# Reading a Metal-Site Loop: An Antibody Fv on a Copper-Pump Domain

How does an antibody grip a small domain whose exposed site mixes so many chemistries? Greasy methionine and small cysteines sit in a loop, a helix starts right beside them, and acidic side chains lie around the edge. A binder has to satisfy oily, polar and charged neighbors at once. The target is a putative copper-exporting P-type ATPase A from Methanosarcinaceae, whose Cys-X-X-Cys motif is the kind that binds copper in such pumps.

Structures and binding effects here are all computational predictions; nothing was measured in the laboratory.

Target sequence: MTQEIININGMMCGHCQATVEKAIKAVKGVKNVKVDLEKKQAAVEYDDAATDMSKIKKAVTDAGYEVVV

Starting antibody, heavy and light variable domains: VH: EVQLVESGGGLVQPGGSLRLSCAASGFTRPIPIMHWVRQAPGKGLEWVASIHLRVGLIYYADSVKGRFTISADTSKNTAYLQMNSLRAEDTAVYYCARWGGDPSNNELEIYWGQGTLVTVSS VL: DIQMTQSPSSLSASVGDRVTITCRASQSVRTRLAWYQQKPGKAPKLLIYSASTLQSGVPSRFSGSRSGTDFTLTISSLQPEDFATYYCQQYWDLPLTFGQGTKVEIK

A model of the two together, with the target as the first chain:
């Protein structure tokens, strides 16, 4: 299991938080996700045999939020 | 220029239905969430429903669950609120609202429509 | 649900007065709190977001502050155009909730 932090812009409210959590959790191989609106971060736990950060970051940008490099 | 325009309000009997529309224009990079907020005459503001325009995640206030349906047609930049089984306590001005601005430079704005009046009376 | 308790419910003031309106959240909303001004027949207008950030185009006589779950809107010198109803709103958690409003009337 791999654990990573993603920095995300554009999350304004609890609906944004719920959306990003849903989008990341829907990626096959993701085990856990926790969004912190104040830190502008998502903490993600995933199986790196099943997925990678590129797919997880794509789920965030597809939902309409910006991933910070 | 950013605009939100509601339509579809009117007078309806209890148990009746109305469909509200919120047409959006002029947004460049909006936060992809649309809200409906209502205000009964002489009362405060109450959130009704929200939809995430890309993911389709929807939330409703408990007072309207099962009776109201929020939806969107992104090709027309329009959100809808289908209101069924209307009650007297649903009488209000209904606003649509959307966050906008440029998140890359931390400029934020919330845009409101003008409101559309729904009156539920026998 | 996070309840927003706003006080006072109304006040009377004269042009030039300092006006203070308070809003208390029933649990932490961090800084995800907005202040709106609403005039009769009009949609709410955003004054302050993130508890203390003044919206572009809003006069500098408006300010917001936070102490824990207590939030304050201050108008340093009331102007004729400031007679309106003011609402706080939290956007930290669902359901989104508003204070009941404070009507500022001319004395």
């Amino acid at each position: 299991m791999t654990q990573e932090i993603i920095n995300i812009n554009g999350m304004m409210c609890g609906h944004c938080q719920a959306t990003v959590e849903k989008a990341i959790k829907a990626v096959k191989g993701v085990k856990n996700v926790k969004v912190d609106l104040e830190k502008k971060q998502a903490a993600v736990e995933y199986d790196d045999a099943a997925t990678d950060m590129s797919k997880i970051k794509k789920a965030v940008t597809d939902a309409g939020y910006e991933v910070v490099v | 220029e950013v605009q939100l325009v509601e339509s579809g309000g009117g007078l309806v009997q209890p148990g009746g239905s109305l469909r509200l529309s919120c047409a959006a224009s002029g947004f460049t990079r909006p936060i992809p969430i649309m809200h409906w907020v209502r205000q009964a005459p002489g009362k405060g503001l109450e959130w009704v429903a929200s939809i995430h325009l890309r993911v389709g995640l929807i939330y409703y206030a408990d007072s309207v669950k099962g009776r109201f349906t929020i939806s969107a047609d992104t090709s027309k930049n329009t959100a809808y609120l289908q209101m069924n089984s209307l009650r007297a306590e649903d009488t209000a001005v209904y606003y649509c609202a959307r966050w906008g601005g440029d998140p890359s430079n931390n400029e934020l704005e919330i845009y409101w429509g003008q409101g559309t009046l729904v009156t539920v009376s026998s | 649900d996070i309840q927003m308790t706003q006080s006072p419910s109304s006040l009377s003031a004269s042009v030039g007065d300092r006006v203070t309106i308070t809003c208390r959240a029933s649990q932490s909303v961090r800084t995800r709190l907005a202040w709106y001004q609403q005039k009769p027949g009009k949609a709410p207008k955003l004054l302050i977001y993130s508890a203390s950030t003044l919206q572009s185009g809003v006069p500098s006589r408006f300010s917001g502050s936070r102490s824990g779950t207590d939030f304050t809107l201050t108008i340093s010198s009331l102007q004729p155009e400031d007679f309106a109803t003011y609402y706080c709103q939290q956007y930290w958690d669902l359901p989104l909730t508003f204070g009941q409003g404070t009507k500022v009337e001319i004395k």

Prefixes H: and L: mark the antibody's heavy and light chains; residues without a prefix belong to the target. Numbering runs sequentially along each chain. Each design changes the incumbent, the best version so far.

## 1. L:R32L

Q: L:R32, in CDR-L1, packs on L37, forms a salt bridge with E38, and its side chain hydrogen-bonds to the backbones of M12 and L37. Is binding better after L:R32L, or not?

A: Better, yes, by prediction. The leucine packs on L37 and E38 without the polar bonds. Elsewhere, H:S50 gains a hydrogen bond to H15 and the backbone of L:T31 gains one to E38, while H:H52 stops packing on A63 and L:W92 loses a backbone pairing with G14. Perhaps an oily side chain simply suits L37 better. This substitution joins the incumbent.

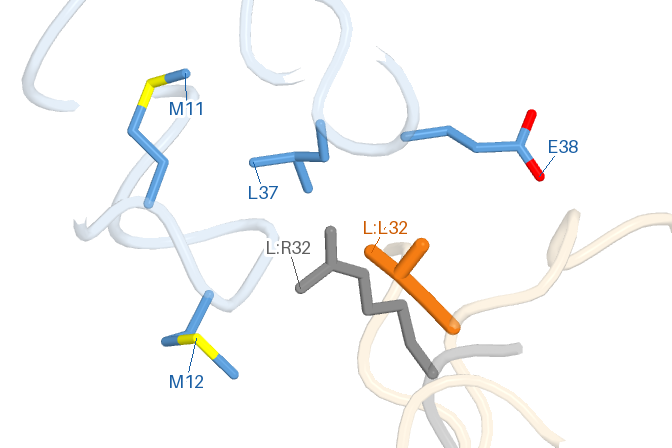
Close-up of L:R32L with target residues M11, M12, L37 and E38; the old side chain is gray, the new one orange and the target blue. The close-ups each come from a single predicted structure, whose polar contacts are dashed; a bond that most other predictions lack is treated as absent in the text.

## 2. H:R54I

Q: H:R54, in CDR-H2, packs on A63 and G64, and its side chain hydrogen-bonds to the backbone of D62. Is the H:R54I variant predicted to strengthen or weaken binding to the target?

A: Predicted to strengthen it. Isoleucine keeps only the packing on A63, so the contact list shrinks even as the prediction improves. A plausible reason is that a nonpolar side chain matches the alanine without having to keep a charge satisfied. The incumbent now carries H:I54.

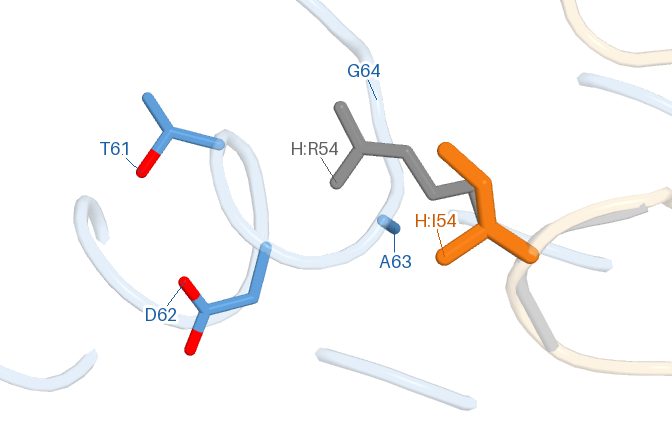
Close-up of H:R54I with target residues T61, D62, A63 and G64.

## 3. H:H52D

Q: H:H52, in CDR-H2, packs on T19 and Y65. Its side chain also hydrogen-bonds to Y65 and to the backbone of A63. Tag the H:H52D variant with one of: better, worse, tie.

A: Worse, and by a large predicted margin. The modelling does not settle on a trustworthy placement for this variant, so there are no new contacts to read. Aspartate is smaller and negatively charged, and probably cannot stand in for histidine's mix of packing and hydrogen bonding. The incumbent keeps H:H52.

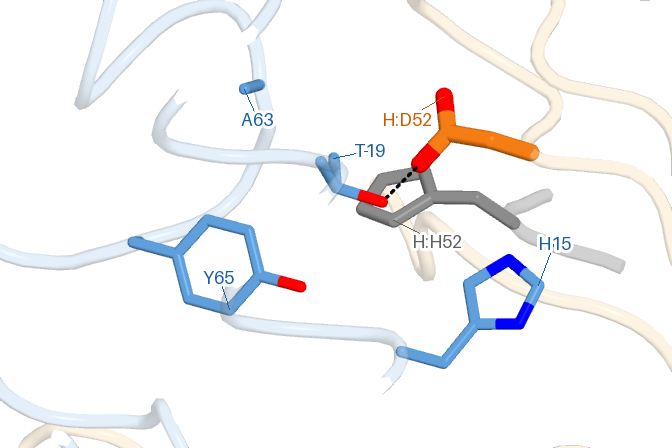
Close-up of H:H52D with target residues H15, T19, A63 and Y65.

## 4. H:S50Y

Q: H:S50, in CDR-H2, makes a hydrogen bond to H15. Does the H:S50Y variant hold on to the target more tightly?

A: Seemingly not; its predicted grip loosens greatly. The tyrosine packs on H15 and hydrogen-bonds to T19, but the whole pose shifts. H:H52 gains packing on A63, and H:V55 gains packing on K22 plus a backbone hydrogen bond to it. In exchange, H:I31 leaves G10 and M12, and H:P32 leaves Y65. The likely problem is bulk: tyrosine is far larger than serine. The incumbent stands.

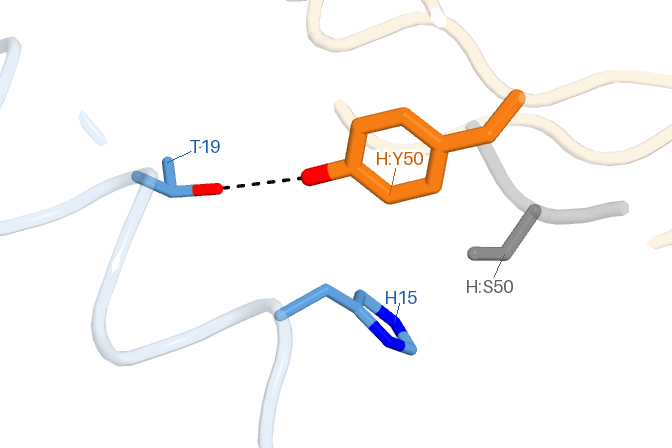
Close-up of H:S50Y with target residues H15 and T19.

## 5. H:L57V

Q: H:L57, in CDR-H2, packs on H15, A18 and T19, while its backbone hydrogen-bonds to H15. Sort H:L57V into one of three bins: stronger binder, weaker binder, or no change.

A: Weaker binder, according to the prediction. The backbone bond to H15 survives, but the side-chain packing on all three residues disappears. Valine is shorter than leucine and probably does not reach them. The incumbent keeps H:L57.

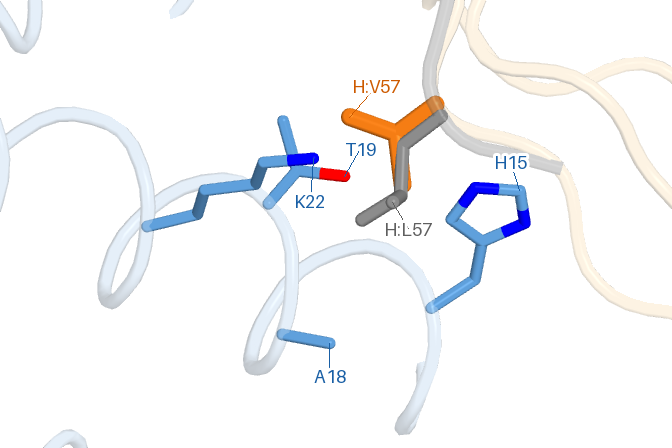
Close-up of H:L57V with target residues H15, A18, T19 and K22.

## 6. H:H52Y

Q: Return to H:H52, which packs on T19 and Y65 and hydrogen-bonds through its side chain to Y65 and the A63 backbone. Is binding better after H:H52Y, or not?

A: Not. It's predicted to be much worse. Again no reliable placement emerges, so the contacts cannot explain the fall. Tyrosine can hydrogen-bond and pack, but it is larger than histidine and may not fit the same space. The incumbent is unchanged.

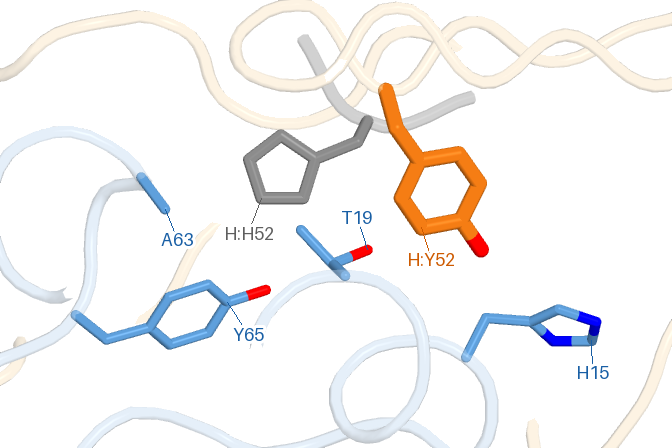
Close-up of H:H52Y with target residues H15, T19, A63 and Y65.

## 7. H:H35Y

Q: H:H35, at the end of CDR-H1, makes only marginal contact with C13. Is the H:H35Y variant predicted to strengthen or weaken binding to the target?

A: Predicted to strengthen it. The tyrosine now packs properly on C13. Its larger aromatic ring probably offers the cysteine more surface than histidine did. H:Y35 enters the incumbent.

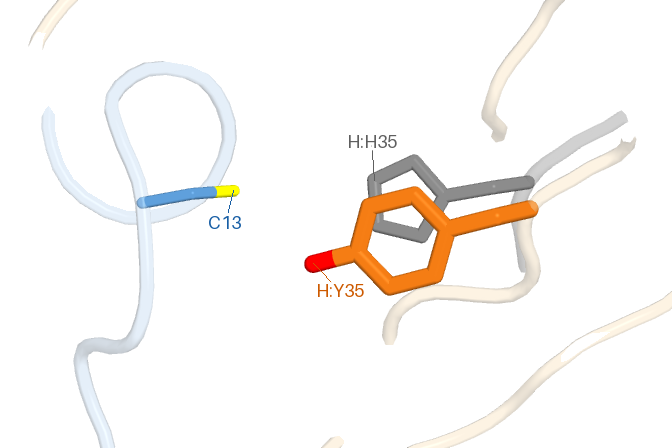
Close-up of H:H35Y with target residue C13.

## 8. H:S104N

Q: H:S104, in CDR-H3, has no lasting contact with the target. Tag the H:S104N variant with one of: better, worse, tie.

A: Tie, as predicted. Asparagine gains a hydrogen bond to N9, yet L:T31 stops packing on E38. The gain and the loss may offset each other. The incumbent keeps H:S104.

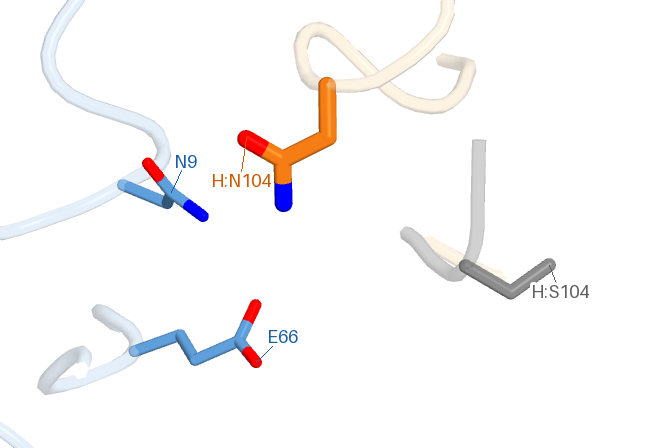
Close-up of H:S104N with target residues N9 and E66, the old binder laid onto the new pose.

## 9. H:I51Y

Q: H:I51, in CDR-H2, only grazes H15. Does the H:I51Y variant hold on to the target more tightly?

A: Seemingly not; its predicted grip loosens greatly. The tyrosine also only grazes H15, so the contacts do not explain so large a drop. One possibility is that the bulkier side chain disturbs the antibody around it. The incumbent keeps H:I51.

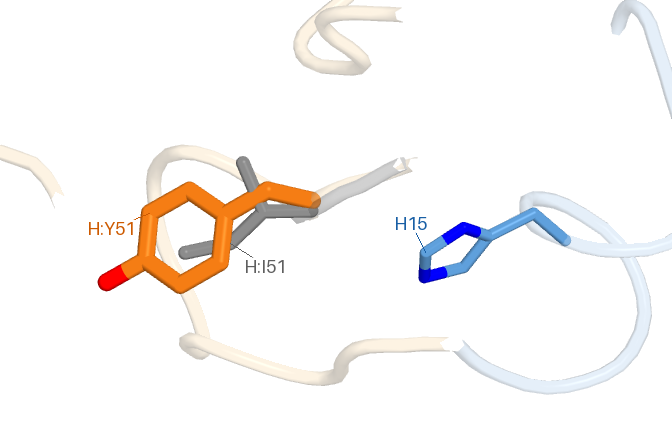
Close-up of H:I51Y with target residue H15.

## 10. H:L108F

Q: H:L108, in CDR-H3, packs on M12. Sort H:L108F into one of three bins: stronger binder, weaker binder, or no change.

A: No change is predicted. Phenylalanine packs on M12 as well, and H:N106 picks up a hydrogen bond to K40 without a visible benefit. Both side chains are nonpolar, so methionine probably accepts either. The incumbent keeps H:L108.

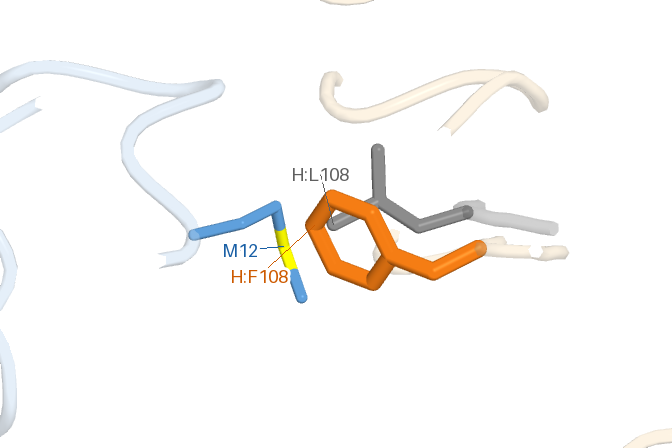
Close-up of H:L108F with target residue M12.

## 11. H:N106H

Q: H:N106, in CDR-H3, comes only marginally near K40 in the incumbent. Is binding better after H:N106H, or not?

A: Not better; the prediction is essentially unchanged. Histidine has no lasting contact with the target. Since the asparagine was contributing little, there was probably little to lose. The incumbent keeps H:N106.

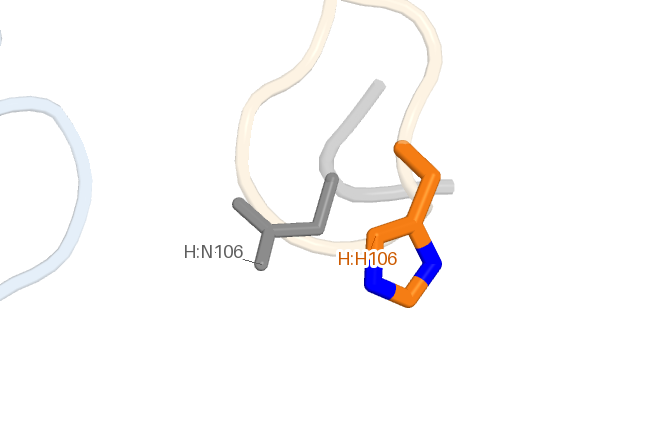
Close-up of H:N106H, the old binder laid onto the new pose, with no target residue close enough to be drawn.

## 12. L:R30L

Q: L:R30, in CDR-L1, forms salt bridges with D36 and E38 and also packs on E38. Is the L:R30L variant predicted to strengthen or weaken binding to the target?

A: Predicted to weaken it. Leucine still packs on E38, but both salt bridges vanish. Nearby, the backbone of L:T31 loses its hydrogen bond to E38, and L:L32 no longer packs there. An uncharged side chain cannot answer two acids, which is the likely cost. The incumbent keeps L:R30.

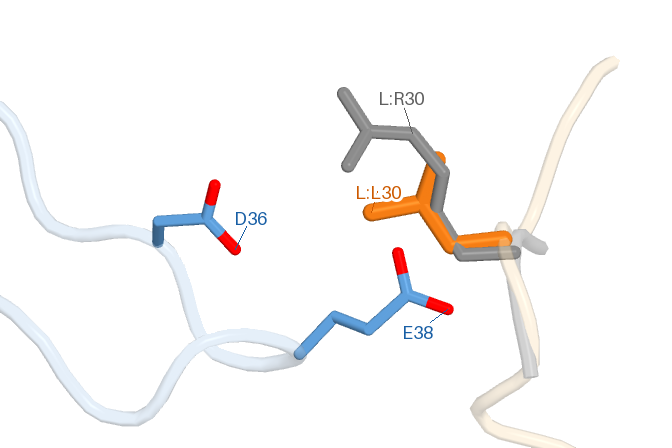
Close-up of L:R30L with target residues D36 and E38.

## 13. H:Y59N

Q: H:Y59, at the far end of CDR-H2, packs on H15 and A18. Tag the H:Y59N variant with one of: better, worse, tie.

A: Worse, by prediction. Asparagine still packs on H15 but loses A18. It is smaller and more polar than tyrosine, so it probably covers this helix surface less well. The incumbent keeps H:Y59.

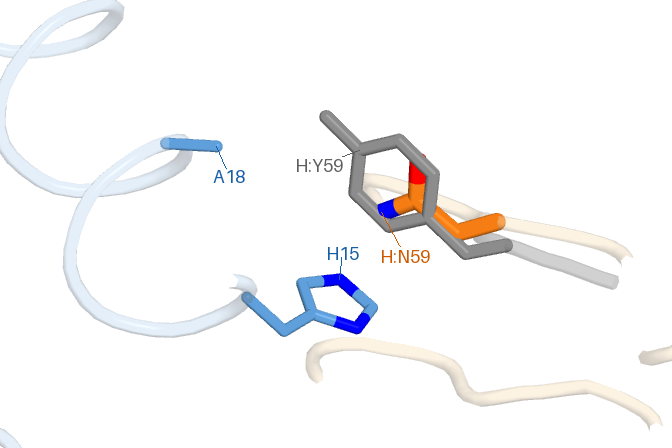
Close-up of H:Y59N with target residues H15 and A18.

## 14. L:L94M

Q: L:L94, in CDR-L3, packs on G14 and H15. Does the L:L94M variant hold on to the target more tightly?

A: Seemingly yes, in the prediction. Methionine packs on the same two residues, so the contacts do not show why. Its more flexible side chain may settle against them more easily. L:M94 joins the incumbent.

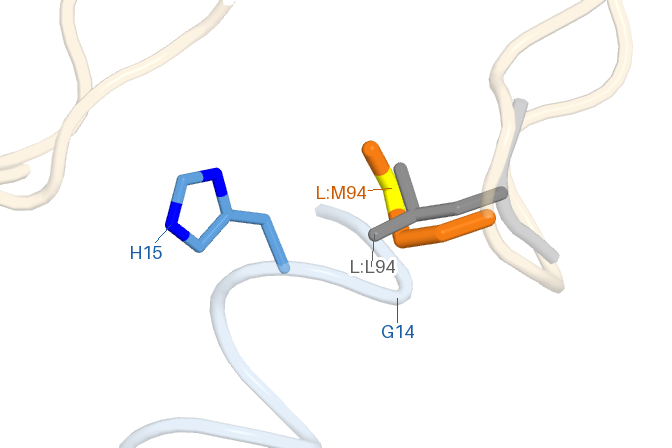
Close-up of L:L94M with target residues G14 and H15.

## 15. H:W99F

Q: H:W99, in CDR-H3, packs on M12. Sort H:W99F into one of three bins: stronger binder, weaker binder, or no change.

A: Weaker binder, as predicted. Phenylalanine packs on M12 and C13, H:P103 gains packing on E66 and a backbone hydrogen bond to N9, and H:N106 also bonds to N9. But H:I31 loses G10 and M12, and H:Y35 loses C13. The smaller ring may let the neighboring loops resettle less favorably. The incumbent keeps H:W99.

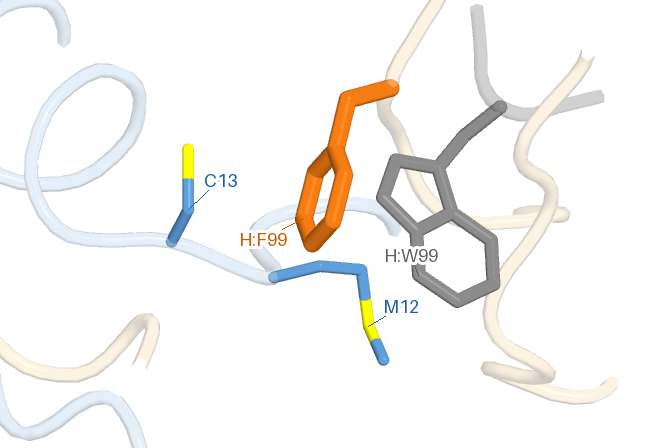
Close-up of H:W99F with target residues M12 and C13.

## The final design

The incumbent is now the overall best. It combines L:R32L, H:R54I, H:H35Y and L:L94M, and is predicted to bind far better than the starting antibody.

Final sequence: VH: EVQLVESGGGLVQPGGSLRLSCAASGFTRPIPIMYWVRQAPGKGLEWVASIHLIVGLIYYADSVKGRFTISADTSKNTAYLQMNSLRAEDTAVYYCARWGGDPSNNELEIYWGQGTLVTVSS VL: DIQMTQSPSSLSASVGDRVTITCRASQSVRTLLAWYQQKPGKAPKLLIYSASTLQSGVPSRFSGSRSGTDFTLTISSLQPEDFATYYCQQYWDMPLTFGQGTKVEIK

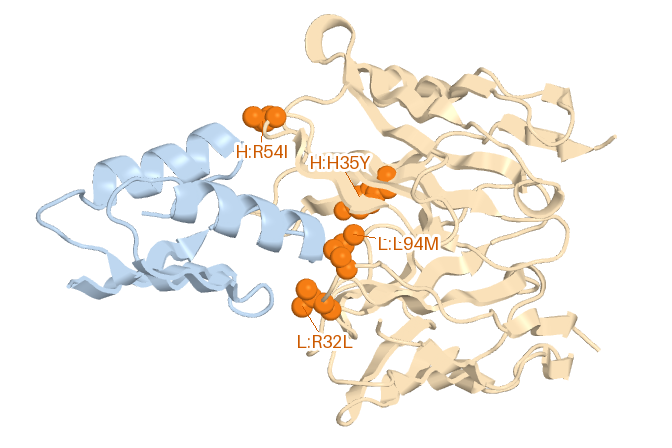
The whole final complex, with the target pale blue, the binder pale orange and the side chains that differ from the start as orange spheres.

## What this target wants from a binder

The predictions favor matching each patch with its own chemistry. Around M12 and C13, they favor nonpolar or aromatic surface: tyrosine at H:35, tryptophan rather than phenylalanine at H:99, and either leucine or phenylalanine at H:108.

Along the helix, H15, A18 and T19 favor leucine at H:57 and tyrosine at H:59, with methionine at L:94 reaching G14 and H15. Keep H:50 small and H:51 as isoleucine, since tyrosine fares badly at both. Histidine at H:52 looks hard to replace: neither aspartate nor tyrosine serves, though the reason remains uncertain.

At the edges, charge depends on position. Arginine at L:30 answers D36 and E38, whereas leucine is favored at L:32 beside L37, and isoleucine at H:54 beside A63. Avoid assuming that more polar contacts mean better binding: an added hydrogen bond from H:104 to N9 brings no predicted gain.